# Fitting a minibinder to the molybdopterin synthase sulfur carrier subunit

How does a small helical protein cover greasy side chains without stranding the polar groups among them? That is the problem posed by this site on the bacterial molybdopterin synthase sulfur carrier subunit, where strands bearing phenylalanine, leucine and methionine also carry charged residues and border loops of exposed backbone. Every structure and binding outcome here comes from computation, not experiment.

Target sequence: MVEAKVQFFGPVRGIVRKKEQIVVLDDGATLRGLLEELGRSNGPEFQCYIVVEGATLNPALLVALNGQSVDRIQNLDTPLPHGSVVDVMLAVPIKGG

Starting binder, 86 residues: MKLSREEKARKIREVLEEFEALIRENGGPIVFDVEDYVRAFVHMGGLSEEELRYVFSSILSYNTKDREYVRRIAKEYARRIKEILQ

Modelled complex:
């Protein structure tokens, strides 16, 4: 079992309506698996940003793992250590506000 | 040797307050919470300059359709933030 704390920054808070989320995943879980679970748990407006094609991350979704930026190629299949802190920010403003 | 988290936050805040004033002057409807972005950039300190540029250009694009202005200003602010974070 892997527990990760996800922190949300910027306009994404208007979509997910929380500052943080604790996610529990199976052993061997990766950042990719975490992001997919966040998409499932936070509704379709957020889920559309979690589209991960091949080894790339949606460029509007900025992610850091334990303080290190995750670019479009690196770290999606990195196993998550228990107690990881994952920071998530949408680079684009949210319309409608 | 490097700036502390608190020193980085202070310097980033100064830059972002300047940016906030810029977007307010242009009259856009966007809400820009300086403290939220200060925390984000400090916690996500490894963001590349290209990623930072994308953040600023995205915000600016809600205020203006002048693409050259957006590119120039986003490049300037991304560089300034990256220098603090390095």
């Amino acid at each position: 079992m892997v527990e990760a704390k996800v922190q949300f920054f910027g306009p994404v808070r208007g979509i997910v309506r929380k500052k943080e989320q604790i996610v529990v995943l199976d052993d061997g879980a990766t950042l990719r698996g975490l992001l997919e679970e966040l998409g499932r748990s936070n509704g379709p407006e957020f889920q559309c940003y979690i589209v991960v094609e091949g080894a790339t991350l949606n460029p509007a979704l900025l992610v850091a793992l334990n303080g290190q930026s995750v670019d479009r190629i690196q770290n999606l299949d990195t196993p998550l250590p228990h107690g990881s802190v994952v920071d998530v920010m949408l680079a684009v403003p949210i319309k409608g506000g | 040797m490097k700036l502390s988290r608190e020193e980085k936050a202070r310097k980033i805040r100064e830059v972002l307050e300047e940016f906030e004033a810029l977007i307010r002057e242009n009259g856009g409807p966007i809400v820009f919470d300086v403290e939220d972005y200060v925390r984000a950039f400090v916690h996500m300190g490894g963001l590349s300059e290209e990623e930072l540029r994308y953040v600023f250009s995205s915000i600016l694009s809600y205020n203006t359709k002048d693409r050259e202005y957006v590119r120039r200003i986003a490049k300037e602010y991304a560089r300034r933030i990256k220098e603090i974070l390095q």

All replacements are in the binder. Each design is built from and compared with the reference, the best design so far.

## Helix 2 and its surroundings

Binder His43, in helix 2, rests on the target's Phe9, while Arg53 in helix 3 has no steady partner. Is there any binding benefit from H43S+R53E?

Yes, a large predicted benefit, and this becomes the reference. Ser43 keeps Phe9 and hydrogen-bonds to the target's Gln7 and Asp87; Glu53 makes no steady contact. Binder Asp36 also reaches target Phe9, and binder Gly46 forms a backbone hydrogen bond with target Gly67. A small hydroxyl plausibly lets the helix settle closer, though neither replacement is tested alone.

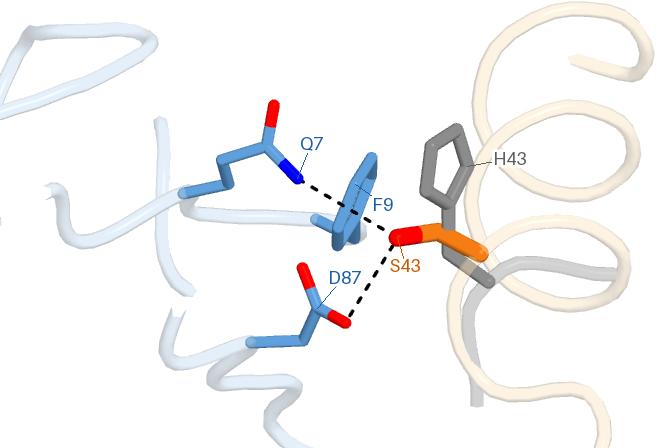
H43S beside target Gln7, Phe9 and Asp87, with the old side chain gray, the new one orange and target residues blue. These views use one predicted model apiece and draw its polar contacts as dashes; the text goes by what most predictions agree on, which may be fewer bonds.

Binder Pro29 has no steady contact, Ala40 lies against target Phe9, and Tyr62 meets target Pro93 and Lys95. Is predicted binding weaker or stronger with P29N+A40I+Y62M?

Much weaker, with no reliable placement of the binder. Isoleucine may crowd Phe9, but the other replacements could share the blame.

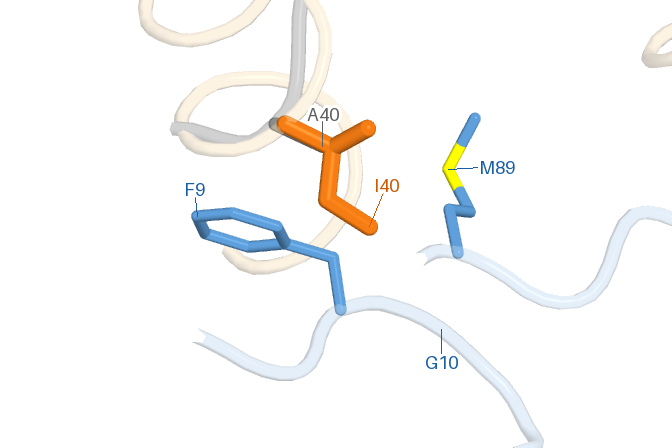
A40I, overlaid on the reference complex, with target Phe9, Gly10 and Met89.

Binder Asp36 touches the target's Phe9, hydrogen-bonds to its Gly10 backbone and forms a salt bridge with its Arg13. In the loop after helix 2, Gly45 grazes target Gly67, and Leu47 grazes target Ser69 and Met89. What is the predicted effect of D36L+G45T+L47E on binding?

Negative, and strongly so. No dependable complex emerges. Leucine cannot make aspartate's polar bonds, although either loop change might be enough to explain the loss.

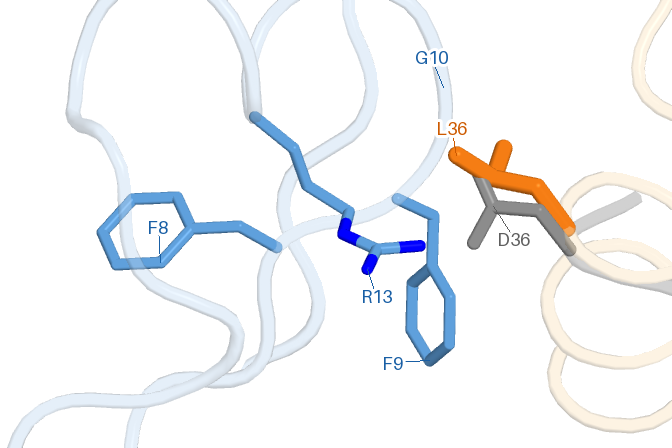
D36L, overlaid on the reference complex, with target Phe9, Gly10 and Arg13.

Binder Ala40 and Ser43 both contact target Phe9, with Ser43 also bonding to target Gln7 and Asp87. Ser58, in helix 3, touches target Val92. If I introduce A40L+S43A+S58E, does predicted binding go down?

Yes, it drops sharply, and the binder's position becomes uncertain. Removing the bonding hydroxyl while adding bulk and charge near hydrophobic residues offers several possible causes.

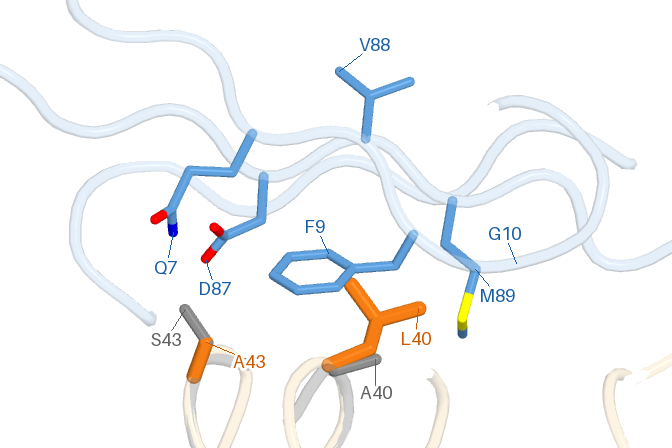
S43A and A40L, overlaid on the reference complex, with target Gln7, Phe9, Asp87 and Met89.

## The connecting loop and the edges of the site

Binder Leu47 only brushes the target's Ser69 and Met89. Can the L47F variant out-bind the reference?

No, it is predicted to fall far short, with no convincing docking. Such light contacts hardly explain this. Leucine may instead brace the binder's own loop in a way a rigid ring cannot.

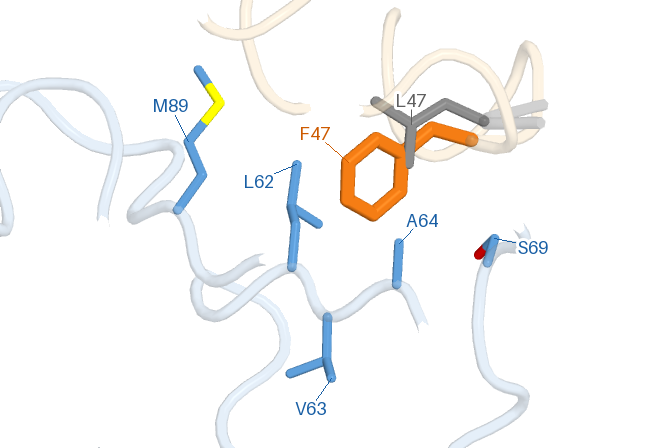
L47F with target Leu62, Ala64, Ser69 and Met89.

Binder Asp36 pairs with target Arg13 and Gly10, Gly46 bonds to the backbone of target Gly67, and Ser58 meets target Val92. Does D36S+G46T+S58F bring any binding benefit?

None. It is a severe predicted liability, leaving the complex ill defined. The lost charge, a less pliable loop and a bulky ring are all suspects.

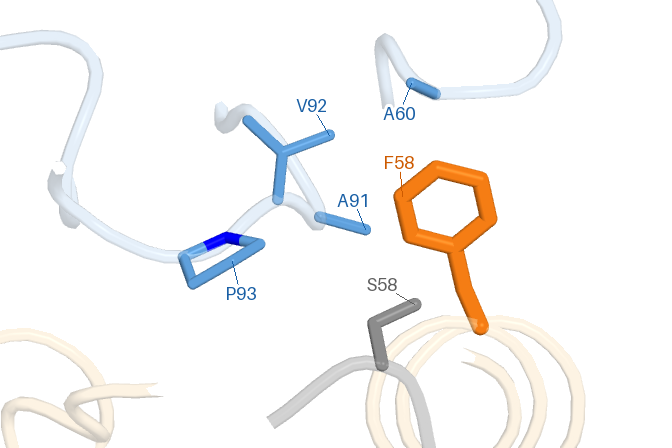
S58F with target Ala60, Ala91, Val92 and Pro93.

Binder Tyr62, in helix 3, leans on the target's Pro93 and Lys95. Does Y62D make predicted binding weaker or stronger?

Neither, so the reference stays. Asp62 retains only Pro93. Binder Ile30 loses that proline, while Ser58 gains a hydrogen bond to the target's Ala91 backbone. The aromatic ring seems dispensable.

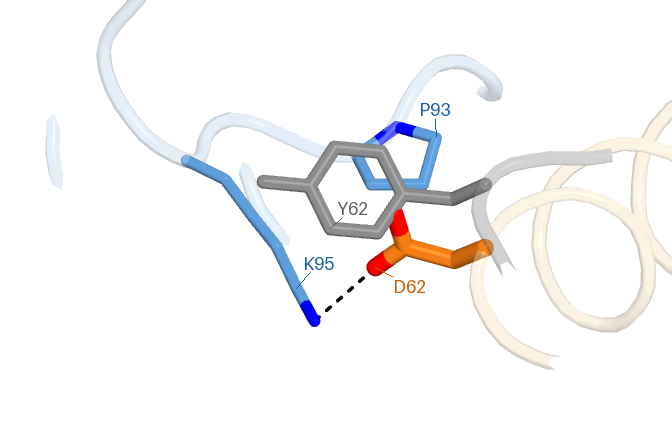
Y62D with target Pro93 and Lys95.

Binder Pro29 has no lasting partner, its loop neighbor Ile30 touches target Pro93, and Asp36 engages target Phe9, Gly10 and Arg13. What effect is P29L+I30F+D36L expected to have on binding?

A strongly negative one, with no trustworthy arrangement of the two proteins. Every design lacking Asp36 has fared badly, which suggests its polar bonds matter, but each carries other replacements too.

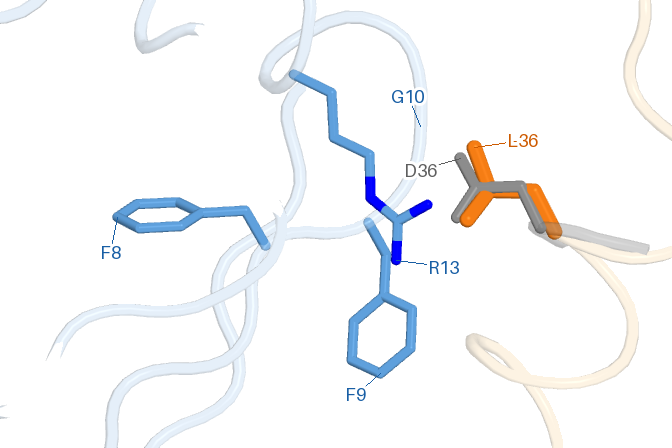
D36L with target Phe8, Phe9, Gly10 and Arg13.

Binder Leu47 sits at the fringe of target Ser69 and Met89. If I introduce L47E alone, does predicted binding go down?

Yes, steeply, and the binder finds no clear seat. With both a ring and a charge disfavored, the loop probably depends on leucine's combination of shape and hydrophobicity. This replacement could by itself account for the D36L+G45T+L47E result.

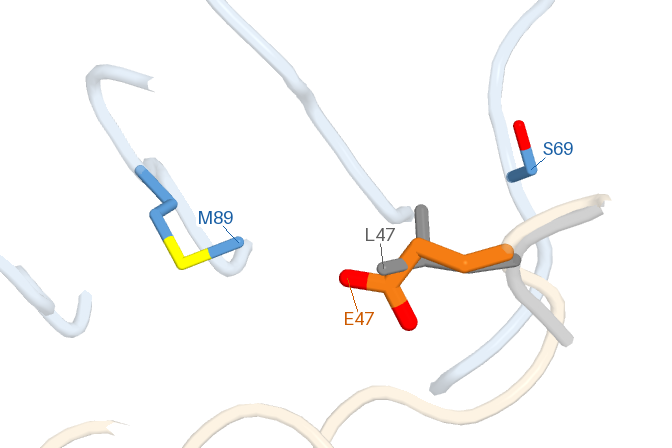
L47E, overlaid on the reference complex, with target Ser69 and Met89.

## The helix faces around the target's Met89 and Ala91

Binder Asp33 skims target Arg13, Tyr37 covers target Gly10 and Met89, and Tyr62 meets target Pro93 and Lys95. Can D33E+Y37W+Y62G out-bind the reference?

No, it falls well short in the prediction. Glu33 has no steady contact, Trp37 lies on target Pro11 and Met89, and Gly62 just reaches Pro93. Despite gains at target Ala91 and Ile94, binder Asp36 loses target Phe9 and its Gly10 hydrogen bond. The larger ring may displace helix 2, or glycine may loosen helix 3.

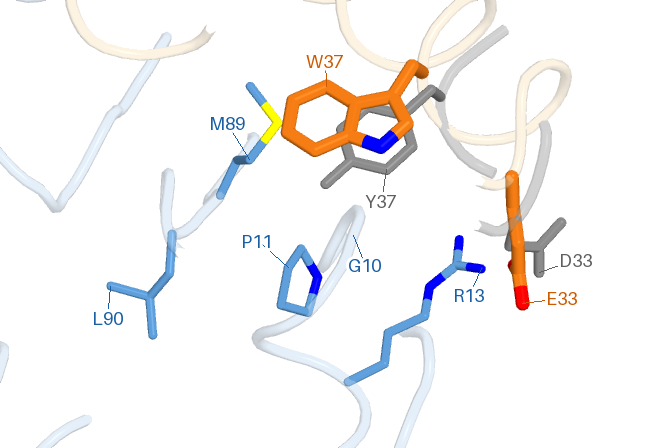
Y37W and D33E with target Gly10, Pro11, Arg13 and Met89.

Binder Ser48, in the loop, has no steady partner. Tyr54 in helix 3 spans target Pro59, Ala60 and Ala91, and Tyr62 touches target Pro93 and Lys95. Is any binding benefit expected from S48T+Y54M+Y62R?

Yes, a clear predicted benefit, making this the reference. Met54 lies against target Leu62 and Ala91, and binder Ser58 also gains Ala91. Thr48 brushes target Ser69, while Arg62 holds no steady contact. Binder Ile30 and Asp36 give up some packing. Flexible methionine may suit this hydrophobic patch better, though its share is not isolated.

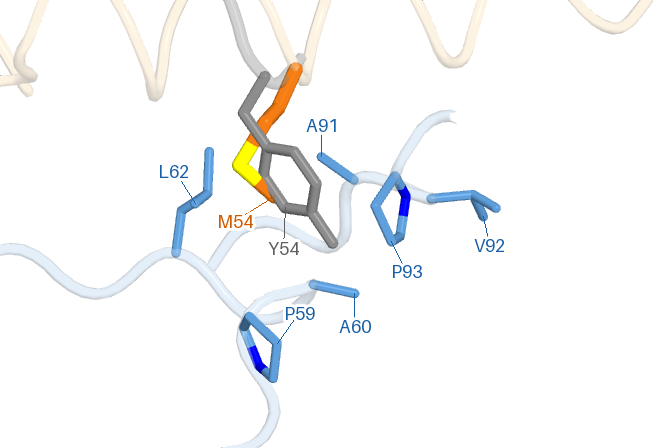
Y54M with target Pro59, Ala60, Leu62 and Ala91.

Binder Tyr37 covers target Gly10 and Met89, Met44 nestles among target Leu62, Ala64, Asp87 and Met89, and Met54 meets target Leu62 and Ala91. Is predicted binding weaker or stronger with Y37L+M44K+M54Y?

Far weaker, with no credible binding geometry. Burying lysine in a mostly greasy patch is a likely cost even with Asp87 nearby, but the other replacements cloud the attribution.

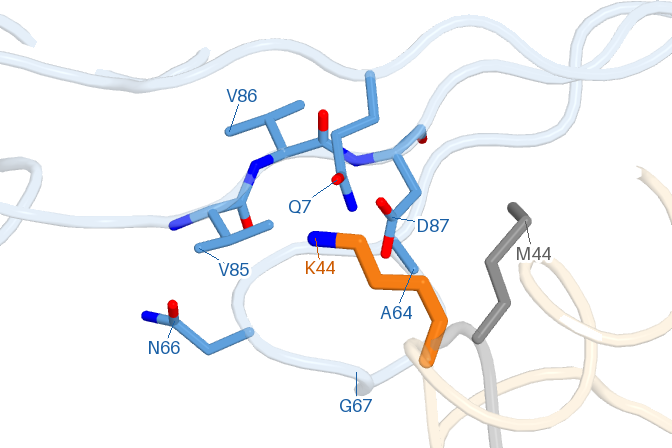
M44K, overlaid on the reference complex, with target Gln7, Ala64 and Asp87.

Binder Ala40 points its methyl group toward the target's Phe9. How does A40V affect predicted binding?

Negatively, by a wide margin, and the docking becomes unreliable. The gap appears sized for alanine, and valine also favors helices less. Crowding would likewise fit the designs carrying isoleucine or leucine here.

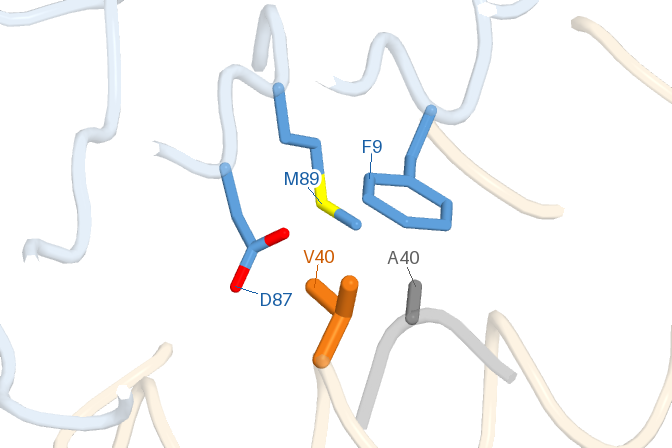
A40V with target Phe9, Asp87 and Met89.

Binder Arg39, in helix 2, sits near the like-charged target Arg13, and Ser58 touches target Ala91 and Val92. If I introduce R39Q+S58G, does predicted binding go down?

No, it holds about steady, and the reference is kept. Gln39 grazes target Phe9, Gly58 grazes target Ala91 and Pro93, and binder Met54 loses target Leu62. Relief of repulsion may offset lost packing, or neither may matter much.

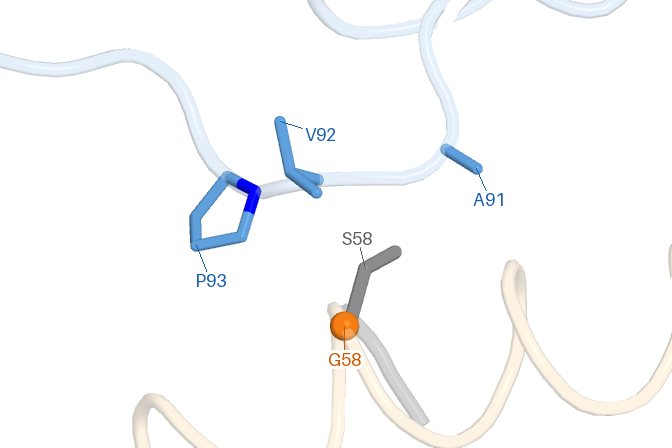
S58G with target Ala91, Val92 and Pro93.

Binder Arg39 neighbors target Arg13, Met44 fills the patch around target Leu62, Ala64 and Met89, and Gly45 skims target Gly67. Can R39F+M44Q+G45L out-bind the reference?

No, it is predicted to trail badly, without a well-defined complex. A polar amide may serve the patch poorly and leucine may strain the loop, but these effects cannot be separated from that of R39F.

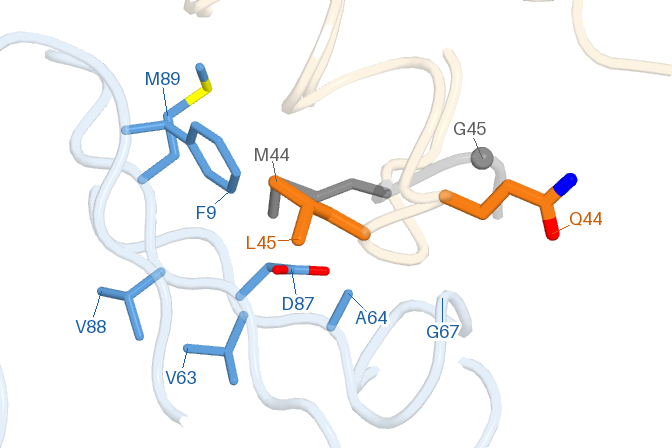
M44Q and G45L, overlaid on the reference complex, with target Ala64, Gly67, Asp87 and Met89.

## Helix 3 and the binder's loops

Binder Leu52, in helix 3, makes no steady contact with the target. Is there any binding benefit from L52R?

Yes, a clear predicted benefit, and the reference now carries it. Arg52 has no steady contact either, but binder Gly46 gains a backbone hydrogen bond with target Ser69. The effect is presumably indirect, perhaps a better-seated loop.

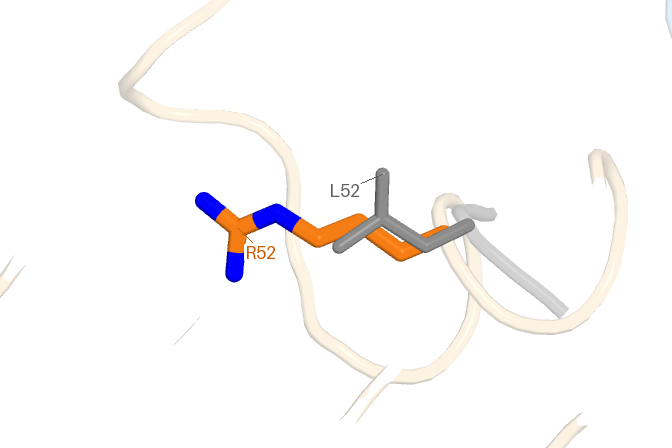
L52R, with no target residue close enough to draw.

Binder Arg39 lies near target Arg13, and Ala40 touches target Phe9 and Met89. Glu51, in helix 3, rests on target Leu62 and hydrogen-bonds to target Ser69. Is predicted binding weaker or stronger with R39A+A40G+E51R?

Much weaker. Ala39 meets Phe9, and Arg51 keeps Leu62 while trading the Ser69 bond for a salt bridge with target Asp71. Gly40, however, only brushes its partners, and binder Asp36 and Tyr37 lose target Gly10. The new ion pair apparently cannot repay the looser fit, though no single replacement can be blamed.

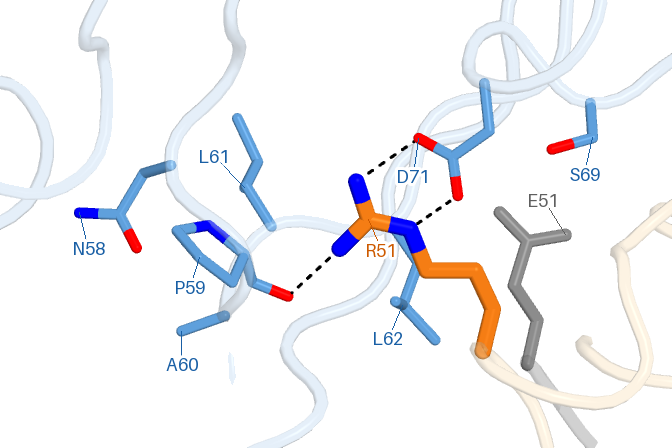
E51R with target Leu62, Ser69 and Asp71.

Binder Lys2, at the N-terminus, has no lasting target contact. What is the predicted effect of K2S on binding?

Neutral, so it is not carried forward. Ser2 also stays clear of the target, which probably explains the indifference.

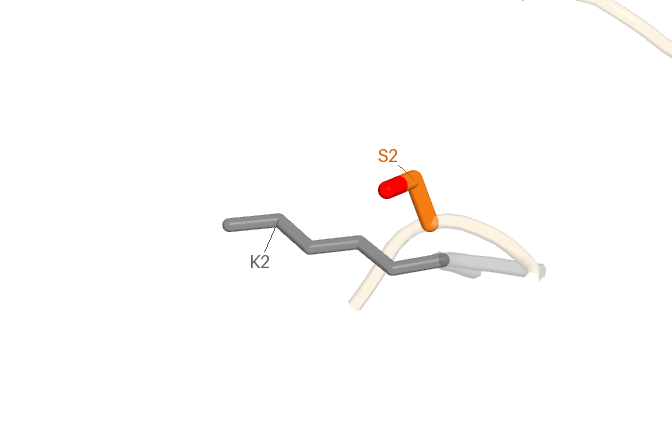
K2S, with no target residue close enough to draw.

Binder Gly45, in the connecting loop, lightly touches target Gly67. If I introduce G45S, does predicted binding go down?

Yes, it drops a long way. The binder shifts, and Ser45 has no steady contact. Binder Gly46 loses its bond to target Ser69, Ala40 loses target Met89, and Ser58 loses target Ala91. The turn probably needs backbone angles that glycine adopts most easily, which would also fit the designs with threonine or leucine here.

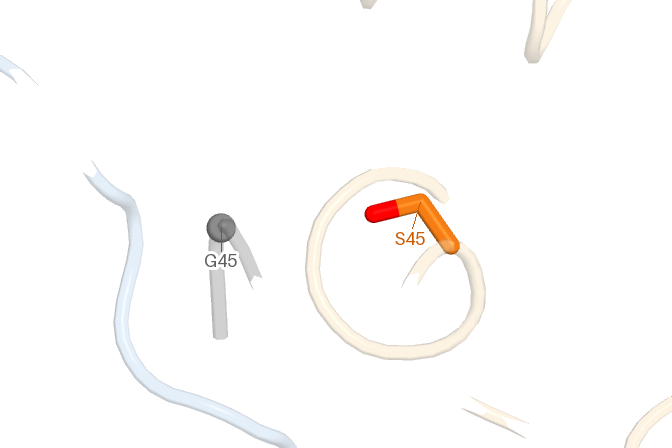
G45S, with the reference binder overlaid on the variant complex and no target residue close enough to draw.

## What the target wants

The best design carries H43S+S48T+L52R+R53E+Y54M+Y62R. Its interface is confidently modelled, and it is predicted to bind far better than the start.

Its sequence: MKLSREEKARKIREVLEEFEALIRENGGPIVFDVEDYVRAFVSMGGLTEEEREMVFSSILSRNTKDREYVRRIAKEYARRIKEILQ

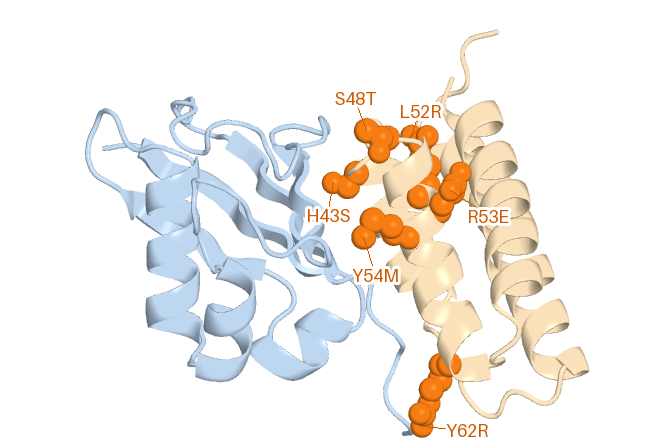
The final complex, with the target pale blue, the binder pale orange and side chains that differ from the start as orange spheres.

On helix 2, the predictions favor a close fit around the target's Phe9 and Met89, with alanine at binder position 40 and Tyr37 alongside. Polar groups flank this packing: binder Ser43 bonds to target Gln7 and Asp87, and binder Asp36 to target Arg13 and the Gly10 backbone.

In the loop, they favor hydrophobic Met44 over the target's Leu62, Ala64 and Met89, glycine at 45, and leucine at 47. Binder Gly46 pairs its backbone with target Gly67 and Ser69. On helix 3, they favor Glu51 beside target Ser69, flexible Met54 on target Leu62 and Ala91, and arginine at 52, away from direct contact. Binder position 62 looks more tolerant, although its arginine bonds to the target's Ile94 backbone in the final model.

The firmest warnings come from single replacements: avoid extra bulk at binder position 40, a side chain at 45, and a ring or negative charge at 47. Combined replacements also suggest keeping the charge at 36 and avoiding polar side chains at 44.